# Tuning a helical minibinder against a Phenylobacterium PAS domain protein

The target, a PAS domain-containing protein from Phenylobacterium: MNQAAPFAVDGPLAPPLARLLAYWEGLKRGQAEIPFWDDLSEVKIEASGAETFILDVFSQPERFRFNDLEVAPPAVERDQLLGLFLDDVVLPEVFALLRAQASAATELMRPTLYRAGGLQRLLLPAWGEGQVRMLVGGLARG

The starting binder, 64 residues long: QPSPSEEARQEFIRLFLRIMQKFEERREYLDPDTRAAGDRDELETAAFFEEMMEELDRLEREEQ

The two are predicted to dock like this:
């Protein structure tokens, strides 16, 4: 029975996202809720096989900025999004509700999942300097 | 005492209100001419959370 919790990671994940989540889970130190951003490996993230991206997290006010982008969104070249804040740009459909999902992951300090049609989008928070500092994103398209 | 289902609803609402508060805090830094993206995010987020609440309501009716 699924609970109707927003962005809850429930139900089966596409295999690349399951690999990405397992990698993220394995990085946690001791009792930490989330890994440190310094422990993330770009090579390991790419090895998941997911279409990936990275968001920088800012506070006061909360904002998210594309830091890295291995996704090739339809009708938009990936270089066009790098360095842009989510609240400054009209995003392609694969990134619908991304700012809300990012805000939820940051607030709750746990993995989040967005599903729409055949799309699954996973966001995974990482700690740095006393706050959520980065979010690792993964897409799988059905 | 709140039931587990009622606790889930309260957590849902709390999260929604926190997200909207953070969006509003950002929106207050914007000139009036640049606020449209923030308005879209607020509308889309509210619609998504409403849809999720309707799904929760449906699931609870099916458990009766």
């Amino acid at each position: 029975m699924n609970q109707a919790a927003p962005f809850a990671v429930d139900g089966p994940l596409a295999p690349p996202l399951a690999r990405l989540l397992a990698y993220w889970e394995g990085l946690k130190r001791g009792q930490a809720e989330i890994p440190f951003w310094d422990d993330l490996s770009e090579v390991k993230i790419e090895a998941s096989g997911a279409e990936t991206f990275i968001l920088d997290v800012f506070s006061q006010p909360e904002r998210f900025r594309f830091n890295d982008l291995e996704v090739a969104p339809p009708a938009v070249e990936r270089d066009q999004l790098l360095g842009l804040f989510l609240d400054d740009v009209v995003l392609p459909e694969v990134f619908a509700l991304l700012r809300a999902q990012a805000s939820a992951a940051t607030e709750l300090m746990r993995p989040t999942l967005y599903r729409a049609g055949g799309l699954q989008r996973l966001l995974l928070p990482a700690w740095g300097e006393g706050q959520v500092r980065m979010l690792v994103g993964g897409l799988a398209r059905g | 005492q709140p039931s587990p289902s009622e606790e889930a609803r309260q957590e849902f609402i709390r999260l929604f209100l926190r997200i909207m508060q953070k969006f509003e805090e950002r929106r207050e830094y914007l000139d009036p001419d640049t606020r449209a993206a923030g308005d879209r995010d607020e509308l889309e987020t509210a619609a998504f959370f409403e849809e999720m609440m309707e799904e929760l309501d449906r699931l609870e009716r099916e458990e009766q």

The site includes the target's N-terminal loop (M1 to F7), a helical surface running from R99 to L108, and neighboring residues such as E62, D87 and L97. The binder meets it with two helices. Helix 1 lies along the target's helical surface, while helix 2 runs from near the target's R99 toward its N-terminus.

All structures and binding outcomes here are predictions, and none is an experimental result. Each step mutates the parent, the best binder so far, and is compared with it.

## 1. I19K and F48Y

The binder's I19, in helix 1, rests against the target's S103 and A104. Its F48, in helix 2, contacts the target's F7, L97 and Y114.

The variant is predicted to bind much worse, with no reliable placement on the target. Both mutations bring polar groups into largely nonpolar contacts, which is probably costly, though either could be responsible.

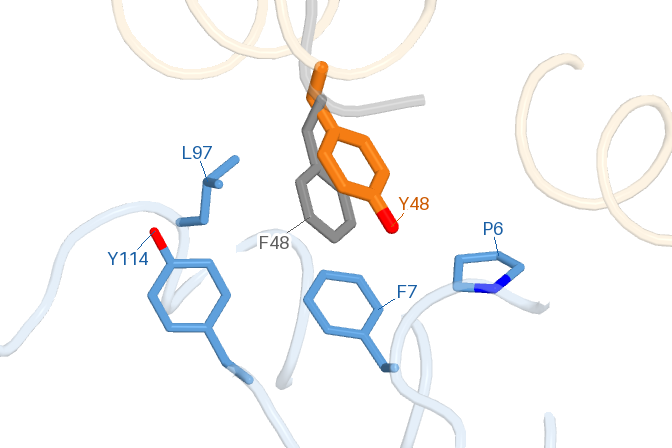
F48Y, overlaid on the parent's pose, near target P6, F7, L97 and Y114, with the old side chain gray, the new one orange and target residues blue. Here and below, any dashes link polar atoms that lie close in one sampled model; the text goes by what most predictions agree on, which may be fewer bonds.

## 2. I19L and R40Y

Binder I19 again starts against target S103 and A104, while R40, in helix 2, only grazes target V90.

The calculation strongly disfavors this pair and yields no trustworthy complex. Leucine keeps the hydrophobicity but branches differently, so shape may matter at 19. The new tyrosine could equally be the cause.

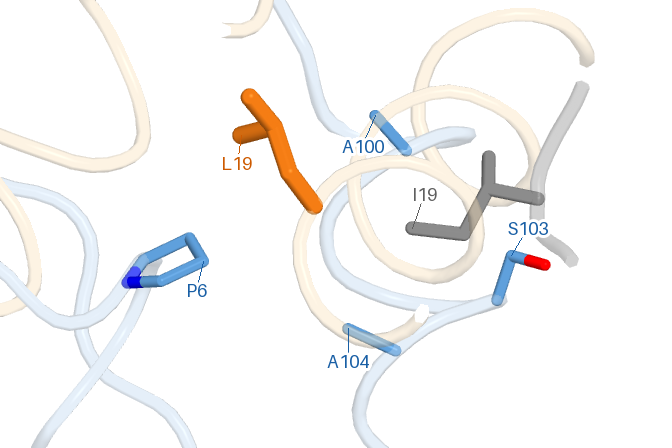
I19L, overlaid on the parent's pose, with target P6, A100, S103 and A104.

## 3. F48L and E55G

The binder's F48 spans the target's F7, L97 and Y114. E55, further along helix 2, has no lasting contact.

Predicted binding is much worse. L48 retains only target F7, and G55 makes no steady contact. In this setting the smaller side chain may leave the patch underfilled, but glycine's flexibility could also contribute.

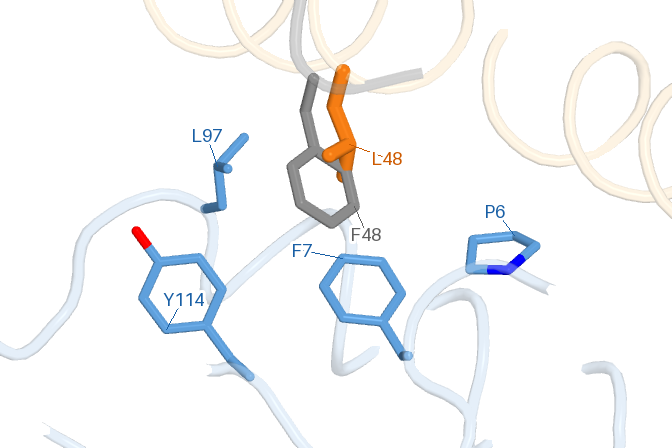
F48L with target P6, F7, L97 and Y114.

## 4. L15Y and E63A

Binder L15, in helix 1, nestles among target P6, A104, E107 and L108. E63, near the binder's C-terminus, touches target M1.

This variant is strongly disfavored by the calculation, and its placement is uncertain. Tyrosine may be too large for the space around L15, although E63A is not tested separately.

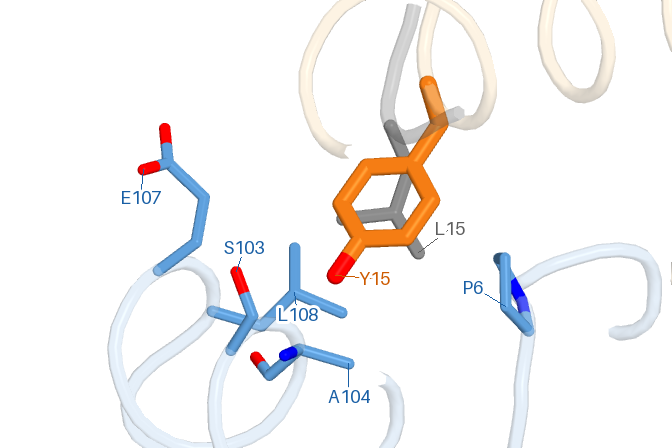
L15Y with target P6, S103, A104, E107 and L108.

## 5. F12T and I19V

Both binder residues are in helix 1, with F12 against target P6 and I19 against target S103 and A104.

Predicted binding is about unchanged, so the parent stays. T12 still reaches P6, V19 keeps S103, and binder M52 picks up target A5. Valine shares isoleucine's branching next to the backbone, which may explain why it is tolerated.

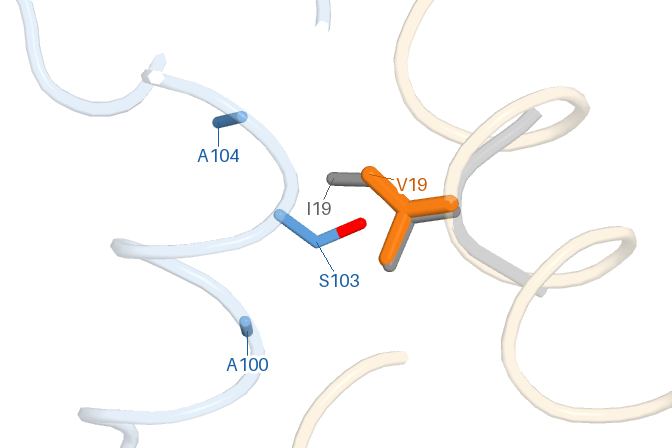
I19V with target A100, S103 and A104.

## 6. L59E

The binder's L59 lies late in helix 2 and has no consistent contact with the target.

The mutant is predicted to bind better and becomes the parent. E59 has no consistent contact either, so contacts do not explain the gain. Glutamate may simply suit an exposed position better than leucine.

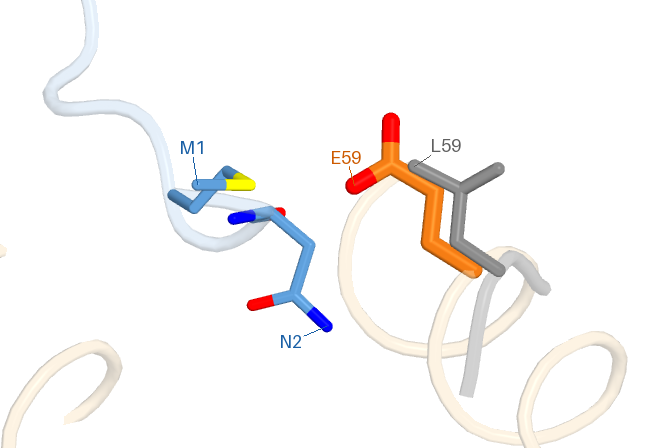
L59E with target M1 and N2.

## 7. F12V and I19N

In this parent, binder F12 covers target A5 and P6, and I19 still meets target S103 and A104.

The calculation disfavors the pair. V12 keeps only P6, and N19 trades its packing for a hydrogen bond to target R99. Binder F23 loses target R99 and A100, although binder E11 gains contacts, including a salt bridge to target R110. The new polar bonds apparently do not repay the lost packing.

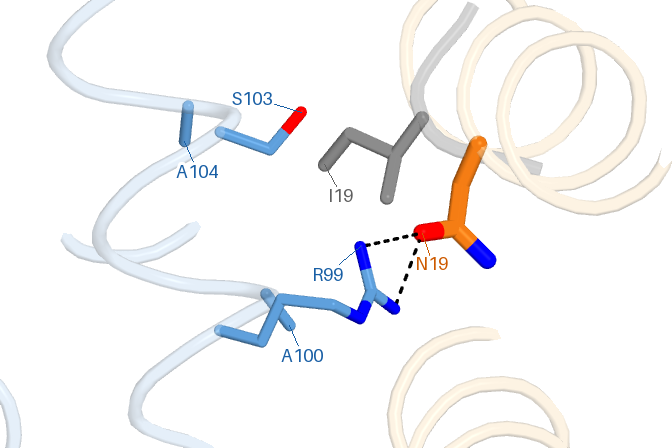
I19N with target R99, A100, S103 and A104.

## 8. A37F and D41N

In helix 2, binder A37 brushes target D87 and V89, and D41 forms a salt bridge with target R99.

Binding is predicted to be much worse, and no convincing arrangement emerges. Asparagine removes the charge that paired with R99, while phenylalanine may crowd the target's loop. Their effects cannot be separated.

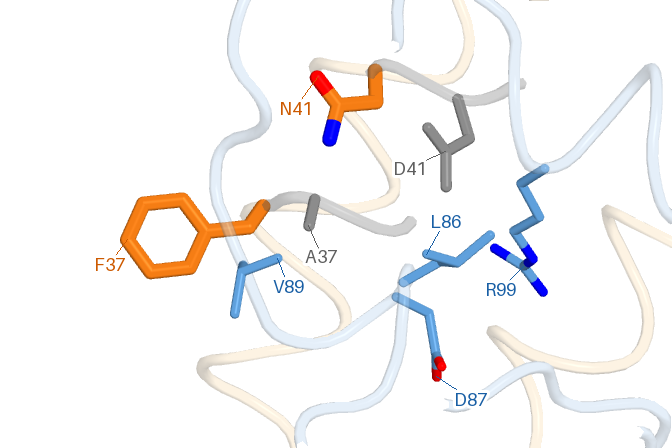
A37F and D41N, overlaid on the parent's pose, with target L86, D87, V89 and R99.

## 9. F48L and M52A

Binder F48 contacts target F7, L97 and Y114. One helical turn away, M52 only skims target P6.

The calculation favors this variant, and both mutations are carried forward. L48 keeps F7, and A52 now packs against P6. Binder I19 gains target A100 and E11 pairs with target R110, while K22 loses its hydrogen bonds to target S103.

Shrinking both side chains may let the helix settle closer. F48L fared badly in step 3, so its value seems to depend on the accompanying mutations.

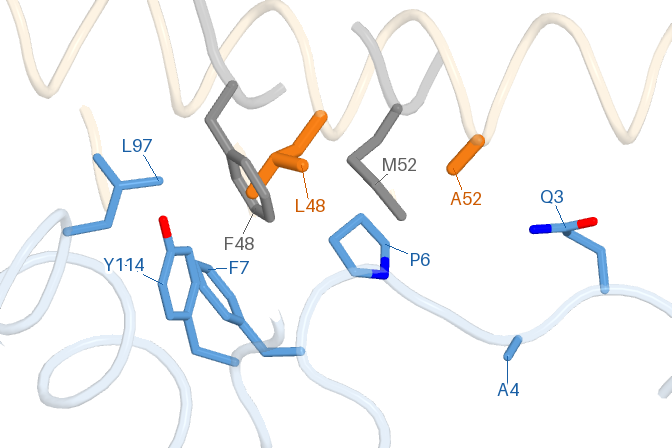
F48L and M52A with target Q3, A4, P6, F7, L97 and Y114.

## 10. E44M and F49M

In helix 2, the binder's E44 lies against the target's L97, and F49 against the target's P6.

The result is predicted to bind much worse. Neither methionine holds a steady contact, the binder shifts, and its L15 loses target A104. The original side chains probably help seat the helix in a way that flexible methionines do not.

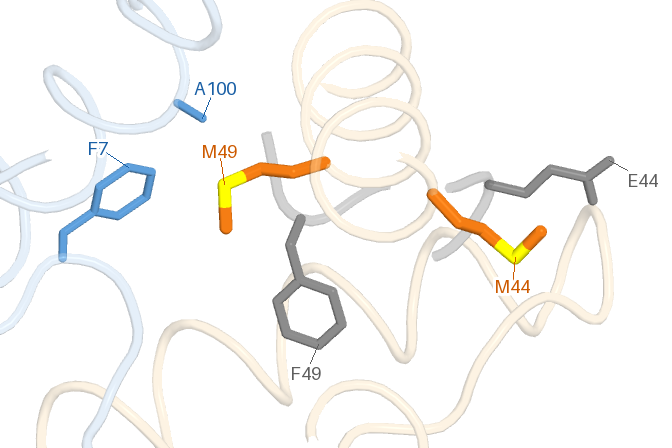
F49M and E44M, with the parent overlaid on the new pose, near target F7 and A100.

## 11. E44D

Binder E44, which leans on target L97, is shortened by one methylene group and keeps its charge.

The calculation strongly disfavors the change and cannot place the binder reliably. Charge alone is evidently insufficient. Glutamate's extra length may be needed to reach L97, and aspartate is also a poorer helix former.

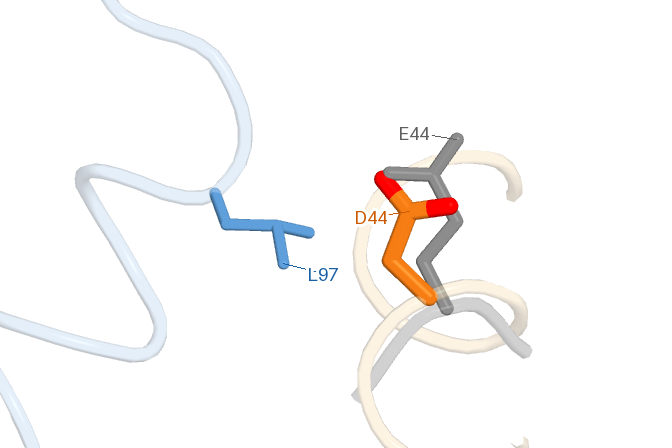
E44D, overlaid on the parent's pose, with target L97.

## 12. F49I

This step changes only binder F49, whose ring rests on target P6.

Much worse binding is predicted. I49 still touches P6, but binder I19 loses target A100, E11 loses its salt bridge to target R110, and K22 changes partners. Aromatic rings pack well against proline, and this one may also brace the binder's helices.

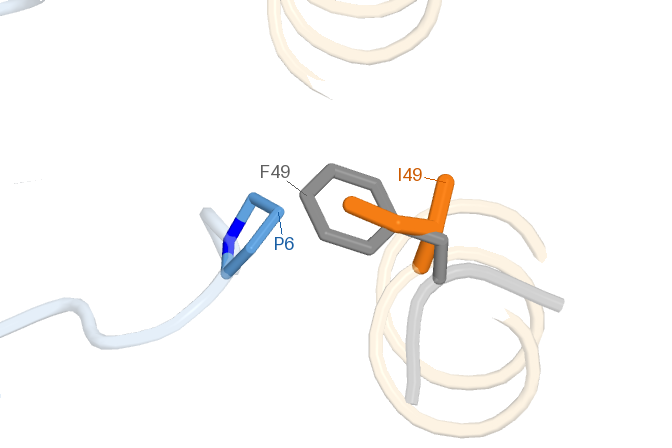
F49I with target P6.

## 13. A8K and E55G

Binder A8, early in helix 1, has no stable contact. E55 now lies against target Q3.

This pair is predicted to bind better and joins the parent. K8 hydrogen-bonds to the backbone of Q3, which G55 hardly touches. Binder E59 now packs against target M1 and hydrogen-bonds to the backbone of target N2 and Q3, while F12 loses target P6.

Glycine may make room for the target's N-terminus to lie between K8 and E59. Neither mutation can take sole credit, and E55G was also part of the disfavored pair in step 3.

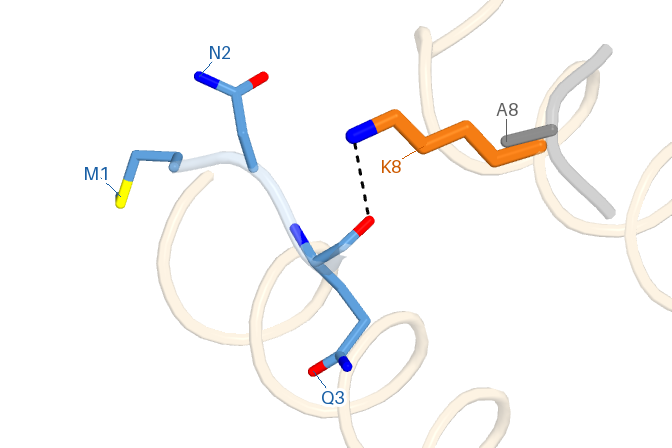
A8K with target M1, N2 and Q3.

## 14. T45A and L56F

In helix 2, binder T45 lightly touches target L97 and A100, and L56 packs against target Q3.

The variant is strongly disfavored by the calculation. A45 remains marginal, and F56 makes little contact with Q3. Binder K8 and E59 lose their hydrogen bonds to target Q3 and N2, respectively, suggesting that the larger ring disturbs the target's N-terminus.

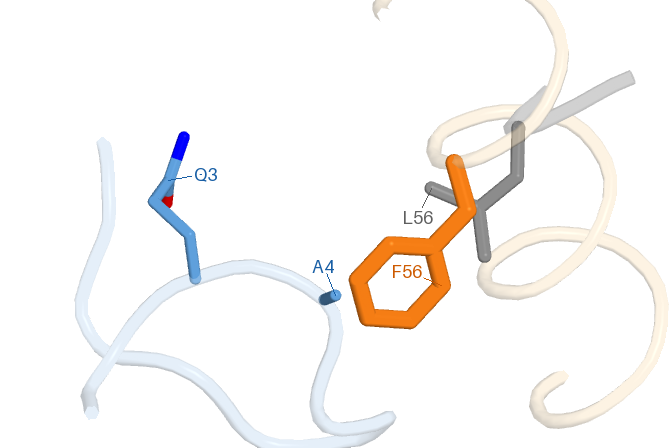
L56F with target Q3 and A4.

## 15. D41E and E42K

Binder D41 now contacts target L97, and its neighbor E42 has no regular partner.

The calculation finds little difference, and neither mutation is kept. E41 reaches target L97, R99 and A100, hydrogen-bonding to the backbone of the last two, while K42 stays unengaged. Added contacts do not necessarily improve predicted binding.

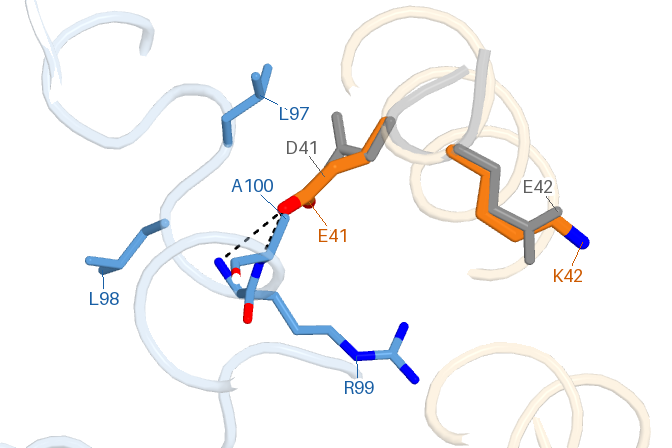
D41E and E42K with target L97, L98, R99 and A100.

## 16. G38N and L56F

Binder G38, in helix 2, has no steady contact, and L56 sits against target Q3.

Predicted binding is worse. N38 hydrogen-bonds to target R99, but F56 again scarcely meets Q3 and binder K8 loses its bond there. The echo of step 14 casts suspicion on L56F, without isolating it.

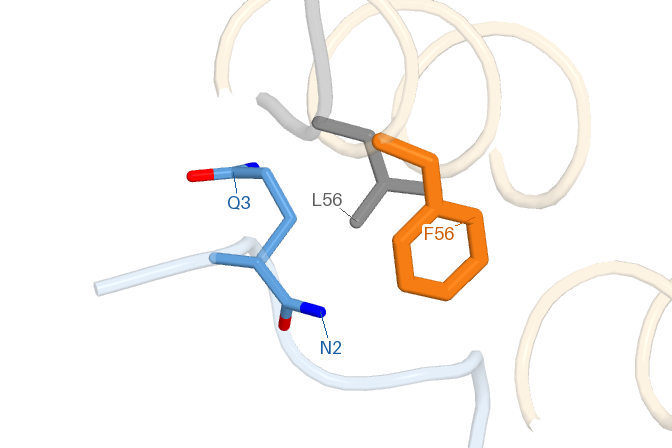
L56F with target N2 and Q3.

## 17. T34A and D41E

Early in helix 2, binder T34 rests on target D87, D88 and V89. D41 touches target L97.

This variant is predicted to bind about as well as the parent, which is retained. A34 keeps only D88, while E41 again bonds to the backbone of target R99 and A100. The changes may offset each other, or both may matter little.

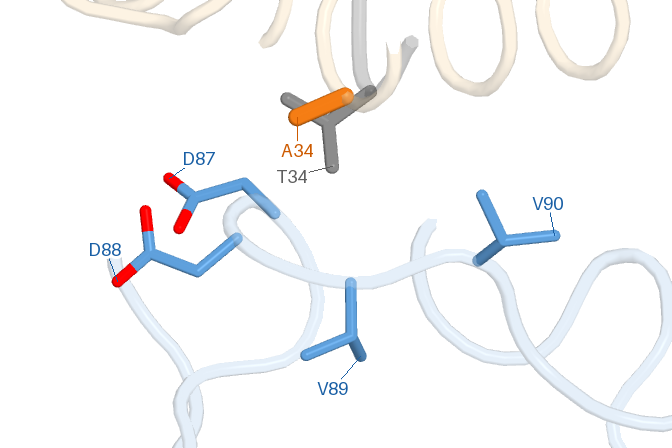
T34A with target D87, D88, V89 and V90.

## 18. F12T and G38N

The binder's F12 now lies along the target's Q3, A4 and A5, while G38 remains out of steady contact.

The pair is disfavored by the calculation. T12 touches target P6 instead, and N38 again bonds to target R99. Binder K8 and L56 both lose target Q3, so the ring at 12 may help position that loop.

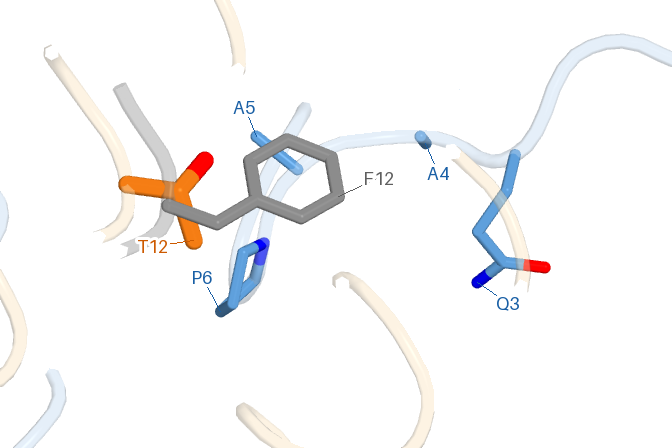
F12T with target Q3, A4, A5 and P6.

## 19. F12T and E62A

Binder F12 again starts against target Q3, A4 and A5. The binder's own E62, late in helix 2, has no lasting contact.

Once more, the variant is predicted to bind worse. A62 stays unengaged, T12 contacts target P6, and binder K8 and L56 lose target Q3. F12T is the likely common cause. It was tolerated in step 5, perhaps because K8 and E59 were not yet there to hold the target's N-terminus.

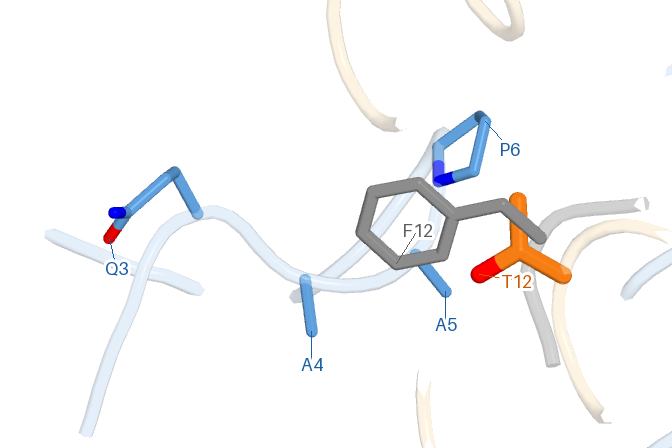
F12T with target Q3, A4, A5 and P6.

## What this target wants from a binder

The best design comes from step 13 and carries A8K, F48L, M52A, E55G and L59E. It is predicted to bind much better than the starting binder, with a confidently modelled interface.

Its sequence: QPSPSEEKRQEFIRLFLRIMQKFEERREYLDPDTRAAGDRDELETAALFEEAMEGLDREEREEQ

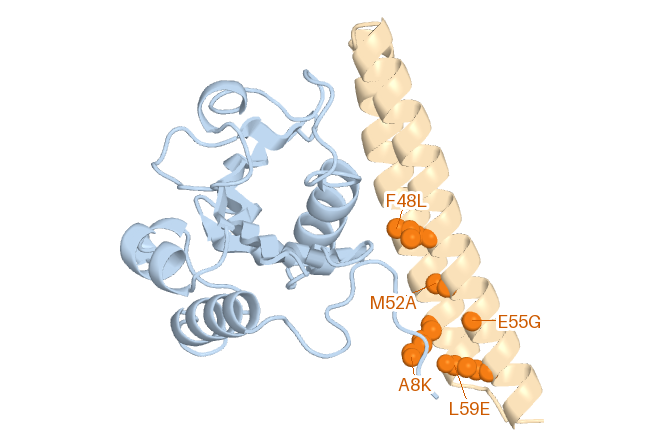
The final complex, with the target pale blue, the binder pale orange and side chains that differ from the start as orange spheres.

On the target's helical surface, the predictions favor compact hydrophobic side chains at binder positions 15 and 19, against target A100, S103, A104 and L108. Variants with tyrosine at 15, or lysine, asparagine or leucine at 19, fare worse, though each carries a second mutation. Binder F23 covers target R99 and A100, and R18 and R26 form salt bridges with target E107 and D87, but these positions are untested.

Along helix 2, the clearest predicted preferences are phenylalanine at 49 against target P6 and glutamate at 44 against target L97. Even the conservative F49I and E44D are strongly disfavored. Leucine at 48 is favored together with alanine at 52, and position 41 accepts either acidic residue.

At the target's N-terminus, the predictions favor backbone hydrogen bonds from binder K8 and E59, packing from F12 and L56, and glycine at 55 alongside K8. They argue against shrinking F12 or enlarging L56 once this arrangement is in place, and against trading close packing for an extra hydrogen bond to target R99.